An antibody approaching this site on a gammaproteobacterial arsenate reductase faced a mixed chemical problem: helix, strand and loop met in a surface where greasy side chains lay beside charges and exposed backbone groups. Covering the nonpolar parts meant also finding partners for the polar atoms buried with them. All structures and binding outcomes described here came from a model, and none was measured.

Target: MPRKTMSATIIYHNPNCSKCRAALTLLQDKGIHADVIDYLVSTPDRHQIMTIINSGVAIEDLIRTHEDAWQALNINLHTASQDDLITAIIQHPNIMQRPIVLHQGLAFIARPPEKLLEIL

Starting Fv: VH: QVQLQESGAELMKPGASVKLSCKTSGYTFKYYYIEWLKQRPGHGLEWVGEIDPKSGSTKYNEKFKGRATFTADTSSNMAYMQLSSLTTEDSAIYYCARRPGNAYVPPRYWGQGTSVTVSS VL: DIVMTQSPSSLSVSAGEKVTLSCKSSQSLLNYYFNINFLAWYQQKPGQAPKLLIYGASNRYSGVPDRFTGSGSGTDFTLTISSVQAEDLAVYYCQNTYSPPLTFGAGTKLELK

H: and L: mark the binder's heavy and light chains, and unprefixed residues belong to the target. Numbering runs sequentially along each chain rather than following an antibody scheme. The parent means the best design at the time of each trial.

Trial 1, H:p.Tyr32Met in CDR-H1, was predicted to impair binding severely. The tyrosine had rested against Pro112 and Lys115, and with methionine the model could not place the antibody reliably. A flexible thioether was presumably a poor substitute for a flat ring beside the proline and the lysine's aliphatic stem.

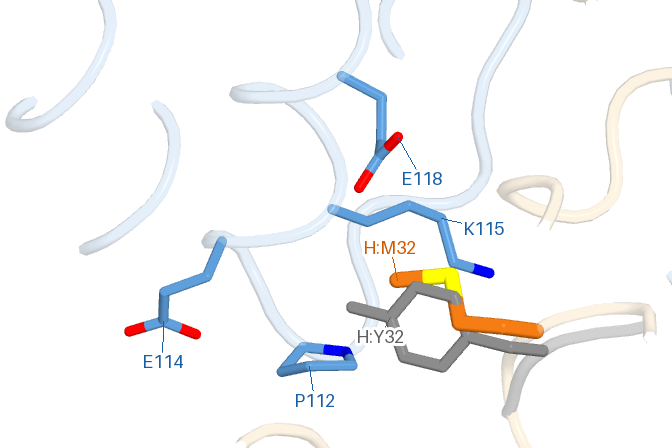
H:p.Tyr32Met is shown near Pro112 and Lys115, with the old side chain gray, the new one orange and target residues blue. The close-ups each come from a single predicted structure, whose polar contacts are dashed; a bond that most other predictions lack is treated as absent in the text.

In trial 2, L:p.Tyr61Glu in CDR-L2 scored far below the parent. The tyrosine had hydrogen-bonded to the backbone of Glu118, whereas the variant gave no trustworthy binding geometry. Bringing a carboxylate toward an acidic residue, while removing a hydrogen-bond donor, was a plausible cause.

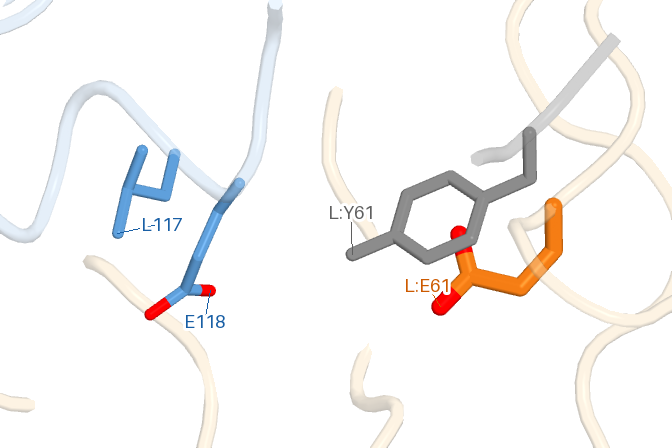
L:p.Tyr61Glu is shown beside Leu117 and Glu118.

Trial 3, L:p.Phe34Met in CDR-L1, was predicted to be harmless but no improvement, so the parent stayed. Phenylalanine had touched Thr51, Ser55, Leu102 and Gly105. Methionine kept Ser55 and Gly105, gave up the other two and reached Asn54, while L:Ile36 settled against Gly105. This spot apparently accepted nonpolar bulk without needing a ring.

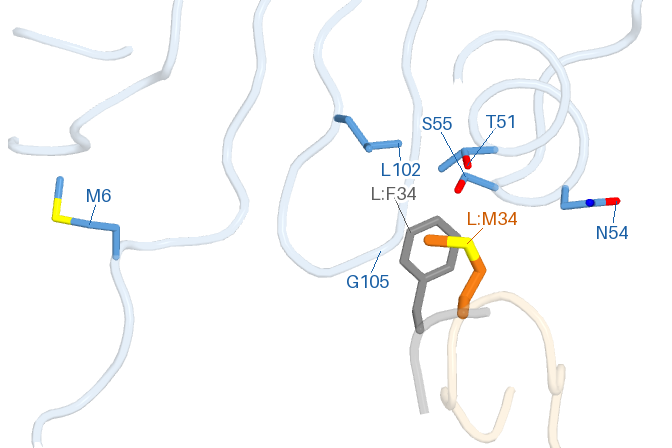
L:p.Phe34Met is shown among Thr51, Asn54, Ser55, Leu102 and Gly105.

H:p.Tyr104Ser in CDR-H3, trial 4, was expected to hurt binding. Tyrosine had lain across Ser55, Gly56 and Leu106 and hydrogen-bonded to the Asn54 backbone; serine only grazed Leu106. H:Ala103 also lost its contact and backbone hydrogen bond with Gly56, and L:Phe38 lost Leu106. The large side chain seemed to support its neighbors as well as cover the target.

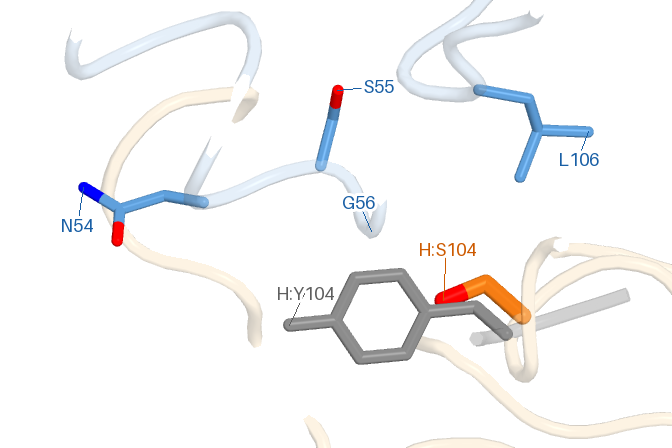
H:p.Tyr104Ser is shown with Asn54, Ser55, Gly56 and Leu106.

In trial 5, H:p.Tyr32Phe was predicted to be very harmful. The ring that had met Pro112 and Lys115 remained, yet the modelled complex became uncertain. This implicated the hydroxyl, but the parent showed no hydrogen bond from it to the target, so the contacts did not explain the loss.

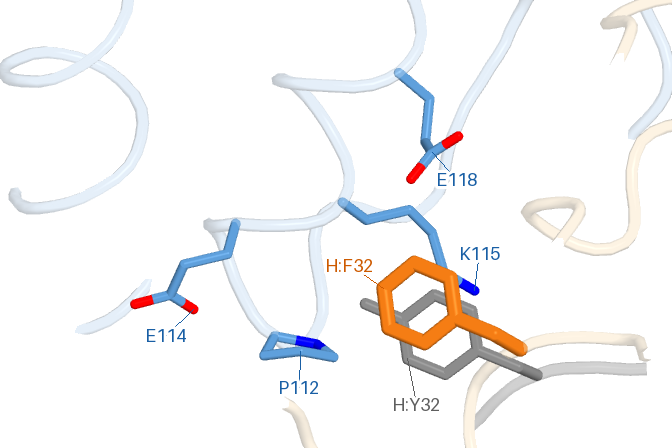
H:p.Tyr32Phe is shown near Pro112, Glu114, Lys115 and Glu118.

Trial 6 combined H:p.Val105Ile and H:p.Arg108Leu, both in CDR-H3, and scored below the parent. Isoleucine retained valine's contacts with Leu106 and Phe108 but not Ile119. H:Arg108 had brushed Leu117 and Glu118, and leucine brushed only Glu118. Although H:Tyr104 gained contact with Asn54, H:Pro100 lost Phe108 and its backbone hydrogen bond to Lys115, and framework residue L:Tyr55 lost its bond to the Ile119 backbone. Either the extra branched bulk or the missing positive charge could have been responsible.

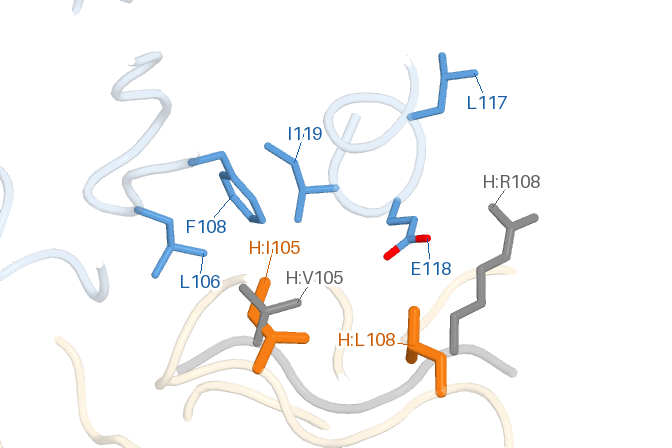
H:p.Val105Ile and H:p.Arg108Leu are shown with Leu106, Phe108, Leu117, Glu118 and Ile119.

H:p.Tyr32Asp, trial 7, was predicted to impair binding. Aspartate replaced the ring's contacts with Pro112 and Lys115 by a salt bridge to Lys115, and L:Ile36 gained Gly105. However, H:Tyr31 lost Pro112, and the hydrogen bonds from H:Pro100 to Lys115 and from L:Asn31 to Asn54 disappeared. The charge pair may explain why aspartate fared less badly than methionine or phenylalanine, but none matched tyrosine.

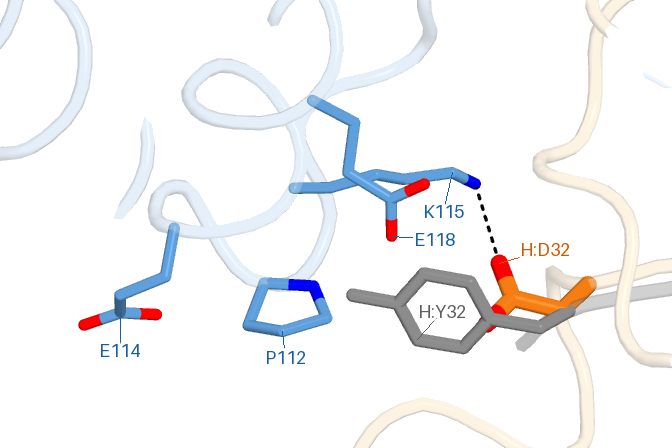
H:p.Tyr32Asp is shown with Pro112 and Lys115.

Trial 8, H:p.Pro100Ala in CDR-H3, was expected to hurt greatly. Proline had contacted Phe108, Lys115 and Glu118, with a backbone hydrogen bond to Lys115; alanine left the model without a convincing complex. Lost side-chain bulk, a looser loop or both could have contributed.

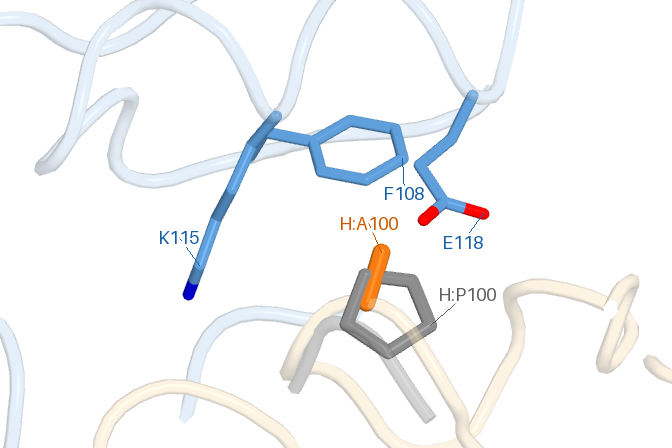
H:p.Pro100Ala is shown with Phe108, Lys115 and Glu118.

In trial 9, L:p.Tyr33Trp in CDR-L1 was predicted to improve binding, and the variant became the parent. Tyrosine had touched and hydrogen-bonded to Asn54 alone. Tryptophan spread over His47, Met50, Thr51 and Asn54 and hydrogen-bonded to Thr51, while L:Ile36 gained Gly105. The indole likely suited this helix because it covered successive turns while still offering a donor to a polar side chain.

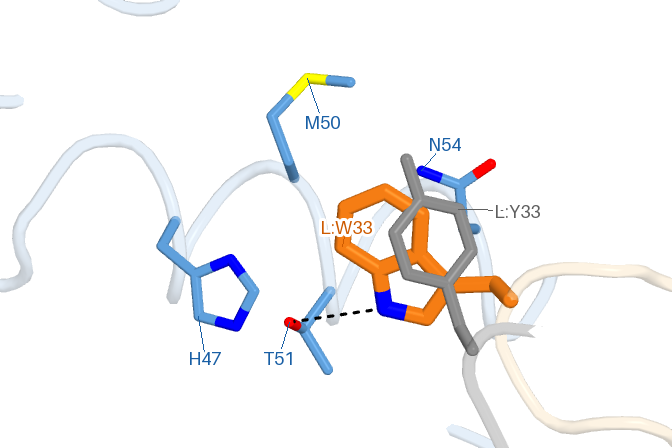
L:p.Tyr33Trp is shown against His47, Met50, Thr51 and Asn54.

Trial 10 brought together H:p.Tyr104Phe, H:p.Arg108Glu and L:p.Tyr55Ala and scored far below the new parent. There, H:Tyr104 had covered Ser55, Gly56 and Leu106, H:Arg108 had lightly touched Glu118, and L:Tyr55 had met Leu106 and Ile119. No dependable arrangement emerged for the variant. It removed a hydroxyl, put an acid near Glu118 and stripped away a ring, and these effects could not be separated.

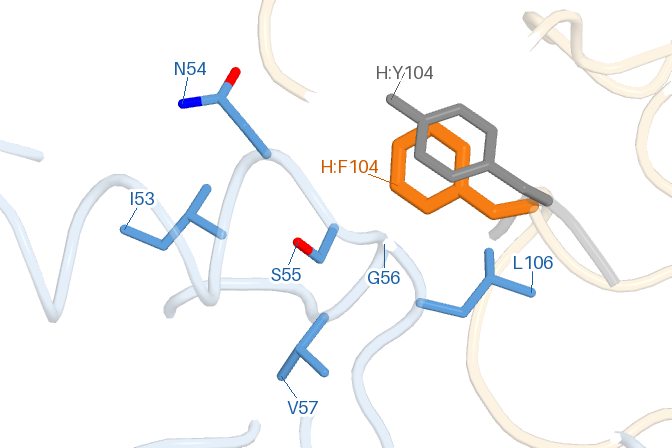
H:p.Tyr104Phe is shown near Asn54, Ser55, Gly56 and Leu106, with the variant overlaid on the earlier design's pose.

Trial 11, H:p.Ser57Phe in CDR-H2 with H:p.Val105Leu, was predicted to be helpful, and both mutations were carried forward. Neither serine nor phenylalanine at H:57 made a persistent target contact, and leucine touched Leu106 and Phe108 just as valine had. The differences lay elsewhere in CDR-H3. H:Gly101 gained a backbone hydrogen bond to Glu118, H:Asn102 reached Leu106, and H:Tyr104 regained a bond to the Asn54 backbone that had lapsed. H:Pro100 gave up its close contacts with Phe108 and Glu118 and its bond to Lys115. The loop may have reseated around leucine, though neither mutation was tested alone.

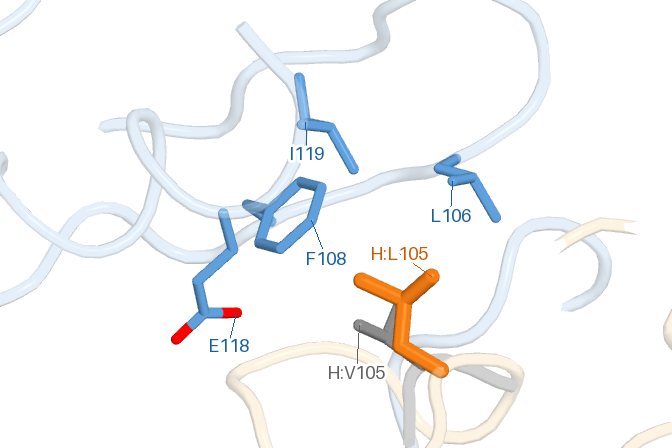
H:p.Val105Leu is shown with Leu106, Phe108, Glu118 and Ile119.

H:p.Tyr31Arg in CDR-H1, trial 12, was expected to hurt binding. Arginine preserved the Pro112 contact and the backbone hydrogen bond to Lys115. But where tyrosine had leaned against Arg111, it placed a positive charge near both Arg111 and Lys19, making repulsion the likely explanation.

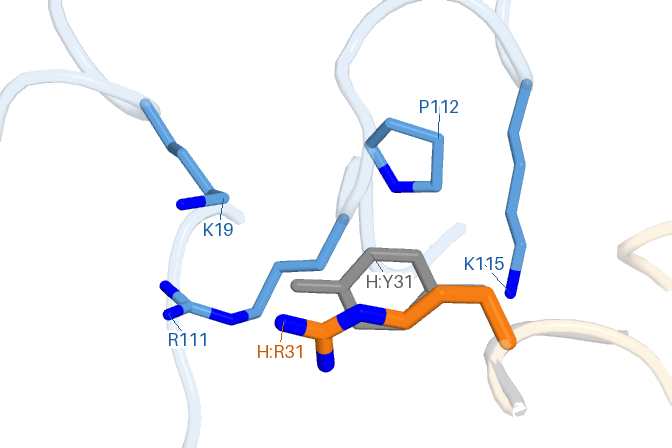
H:p.Tyr31Arg is shown with Lys19, Arg111, Pro112 and Lys115.

In trial 13, H:p.Pro100Thr with H:p.Gly101Leu was predicted to impair binding greatly. In the parent, proline only skimmed Glu118, while glycine bonded to it through the backbone. The variant could not be positioned with confidence. Leucine might have crowded the loop or disfavored a glycine-dependent turn, but threonine could equally have been at fault.

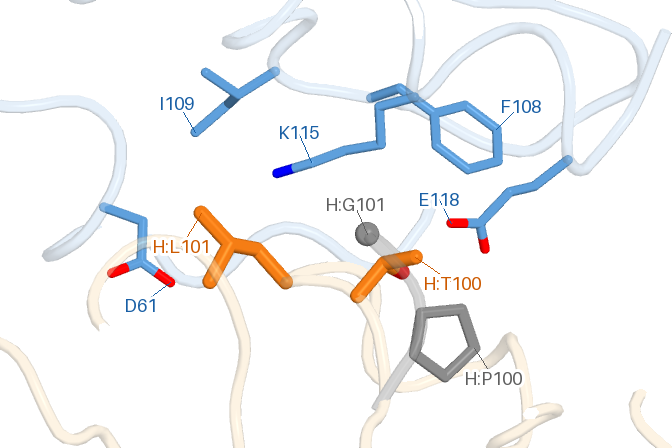
H:p.Pro100Thr and H:p.Gly101Leu are shown near Phe108, Lys115 and Glu118.

Trial 14 joined H:p.Ala103Ile in CDR-H3, L:p.Asn35Phe in CDR-L1 and L:p.Tyr55Glu, and scored far below the parent. Alanine had sat against Gly56, hydrogen-bonded backbone to backbone; isoleucine hardly reached it. L:Phe35 found Arg3 where asparagine had no stable partner, and L:55 made no lasting contact as either tyrosine or glutamate. The antibody shifted on the target. H:Arg108 gained a bond to the Glu118 backbone and L:Phe34 gained Ser55, but H:Tyr32 lost Pro112, H:Gly101 lost its bond to Glu118 and H:Asn102 lost Leu106. Isoleucine may have been too bulky for the close backbone approach, although the other mutations clouded that reading.

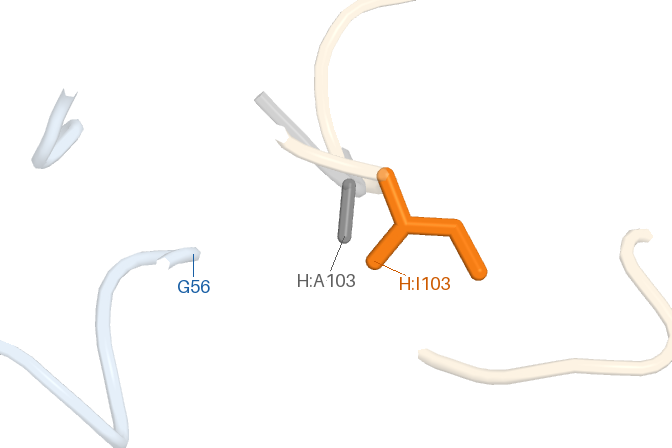
H:p.Ala103Ile is shown beside Gly56.

Trial 15 combined H:p.Pro100Leu and H:p.Tyr109His in CDR-H3 with L:p.Tyr98Leu in CDR-L3; it was predicted to improve binding, and all three were kept. Leucine at H:100 lay against Glu118, which proline had only skimmed. H:His109 made a faint new contact with Glu118, and L:98 had no consistent target contact before or after. H:Arg108 gained a hydrogen bond to the Glu118 backbone, while H:Gly101 lost its bond to that residue and H:Asn102 lost Leu106. Better coverage of Glu118 was a possible cause, with no single mutation isolated. Proline itself was evidently dispensable in this setting, so the earlier alanine result may have reflected lost bulk.

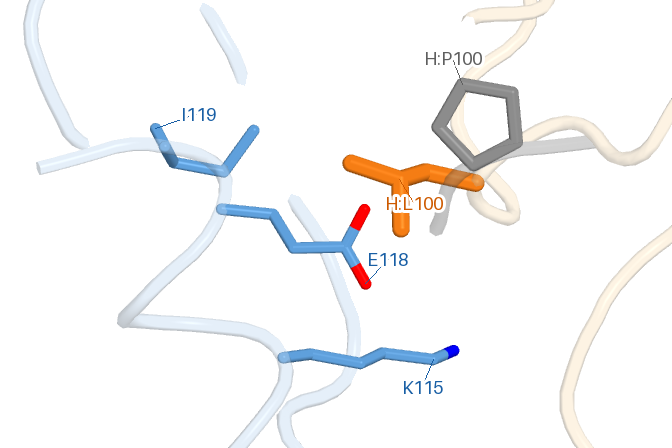
H:p.Pro100Leu is shown with Lys115, Glu118 and Ile119.

That variant was the best overall, scoring far above the start with a confidently modelled interface. It carried H:p.Ser57Phe, H:p.Pro100Leu, H:p.Val105Leu, H:p.Tyr109His, L:p.Tyr33Trp and L:p.Tyr98Leu. In its final model, H:Phe57 also touched His78.

Final Fv: VH: QVQLQESGAELMKPGASVKLSCKTSGYTFKYYYIEWLKQRPGHGLEWVGEIDPKSGFTKYNEKFKGRATFTADTSSNMAYMQLSSLTTEDSAIYYCARRLGNAYLPPRHWGQGTSVTVSS VL: DIVMTQSPSSLSVSAGEKVTLSCKSSQSLLNYWFNINFLAWYQQKPGQAPKLLIYGASNRYSGVPDRFTGSGSGTDFTLTISSVQAEDLAVYYCQNTLSPPLTFGAGTKLELK

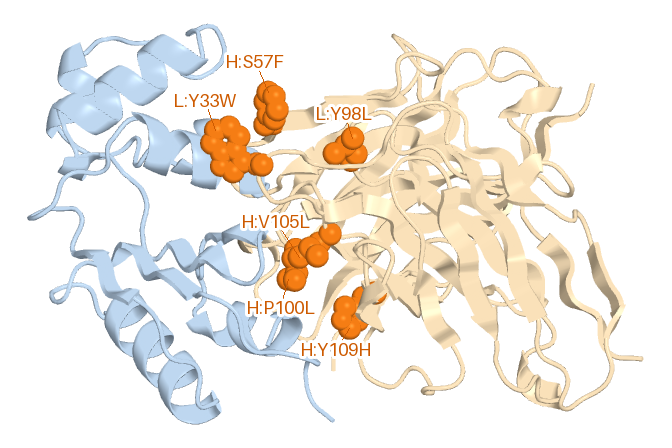
The whole final complex is shown with the target pale blue, the binder pale orange and side chains that differ from the start as orange spheres.

For this target, the predictions favored broad side chains with well-placed polar groups. On the helix from His47 to Asn54, they preferred tryptophan at L:33, the only gain traced to a single mutation, with phenylalanine or methionine at L:34. Around Gly56 and Leu106, the best model used H:Asn102 to bond to target backbone, a small H:Ala103, a large H:Tyr104 and a nonpolar H:Leu105. Near Arg111, Pro112 and Lys115, the predictions favored tyrosines at H:31 and H:32. Around Glu118, they supported the H:Arg98 salt bridge, H:Arg108, tyrosine at L:61 and nonpolar bulk at H:100. They argued against positive charge at H:31, an acid at L:61, any tested replacement of H:Tyr32, and shrinking H:100 or H:104. More tentatively, since the evidence came from combined mutations, they discouraged enlarging H:Gly101 or H:Ala103 and replacing H:Arg108 or L:Tyr55.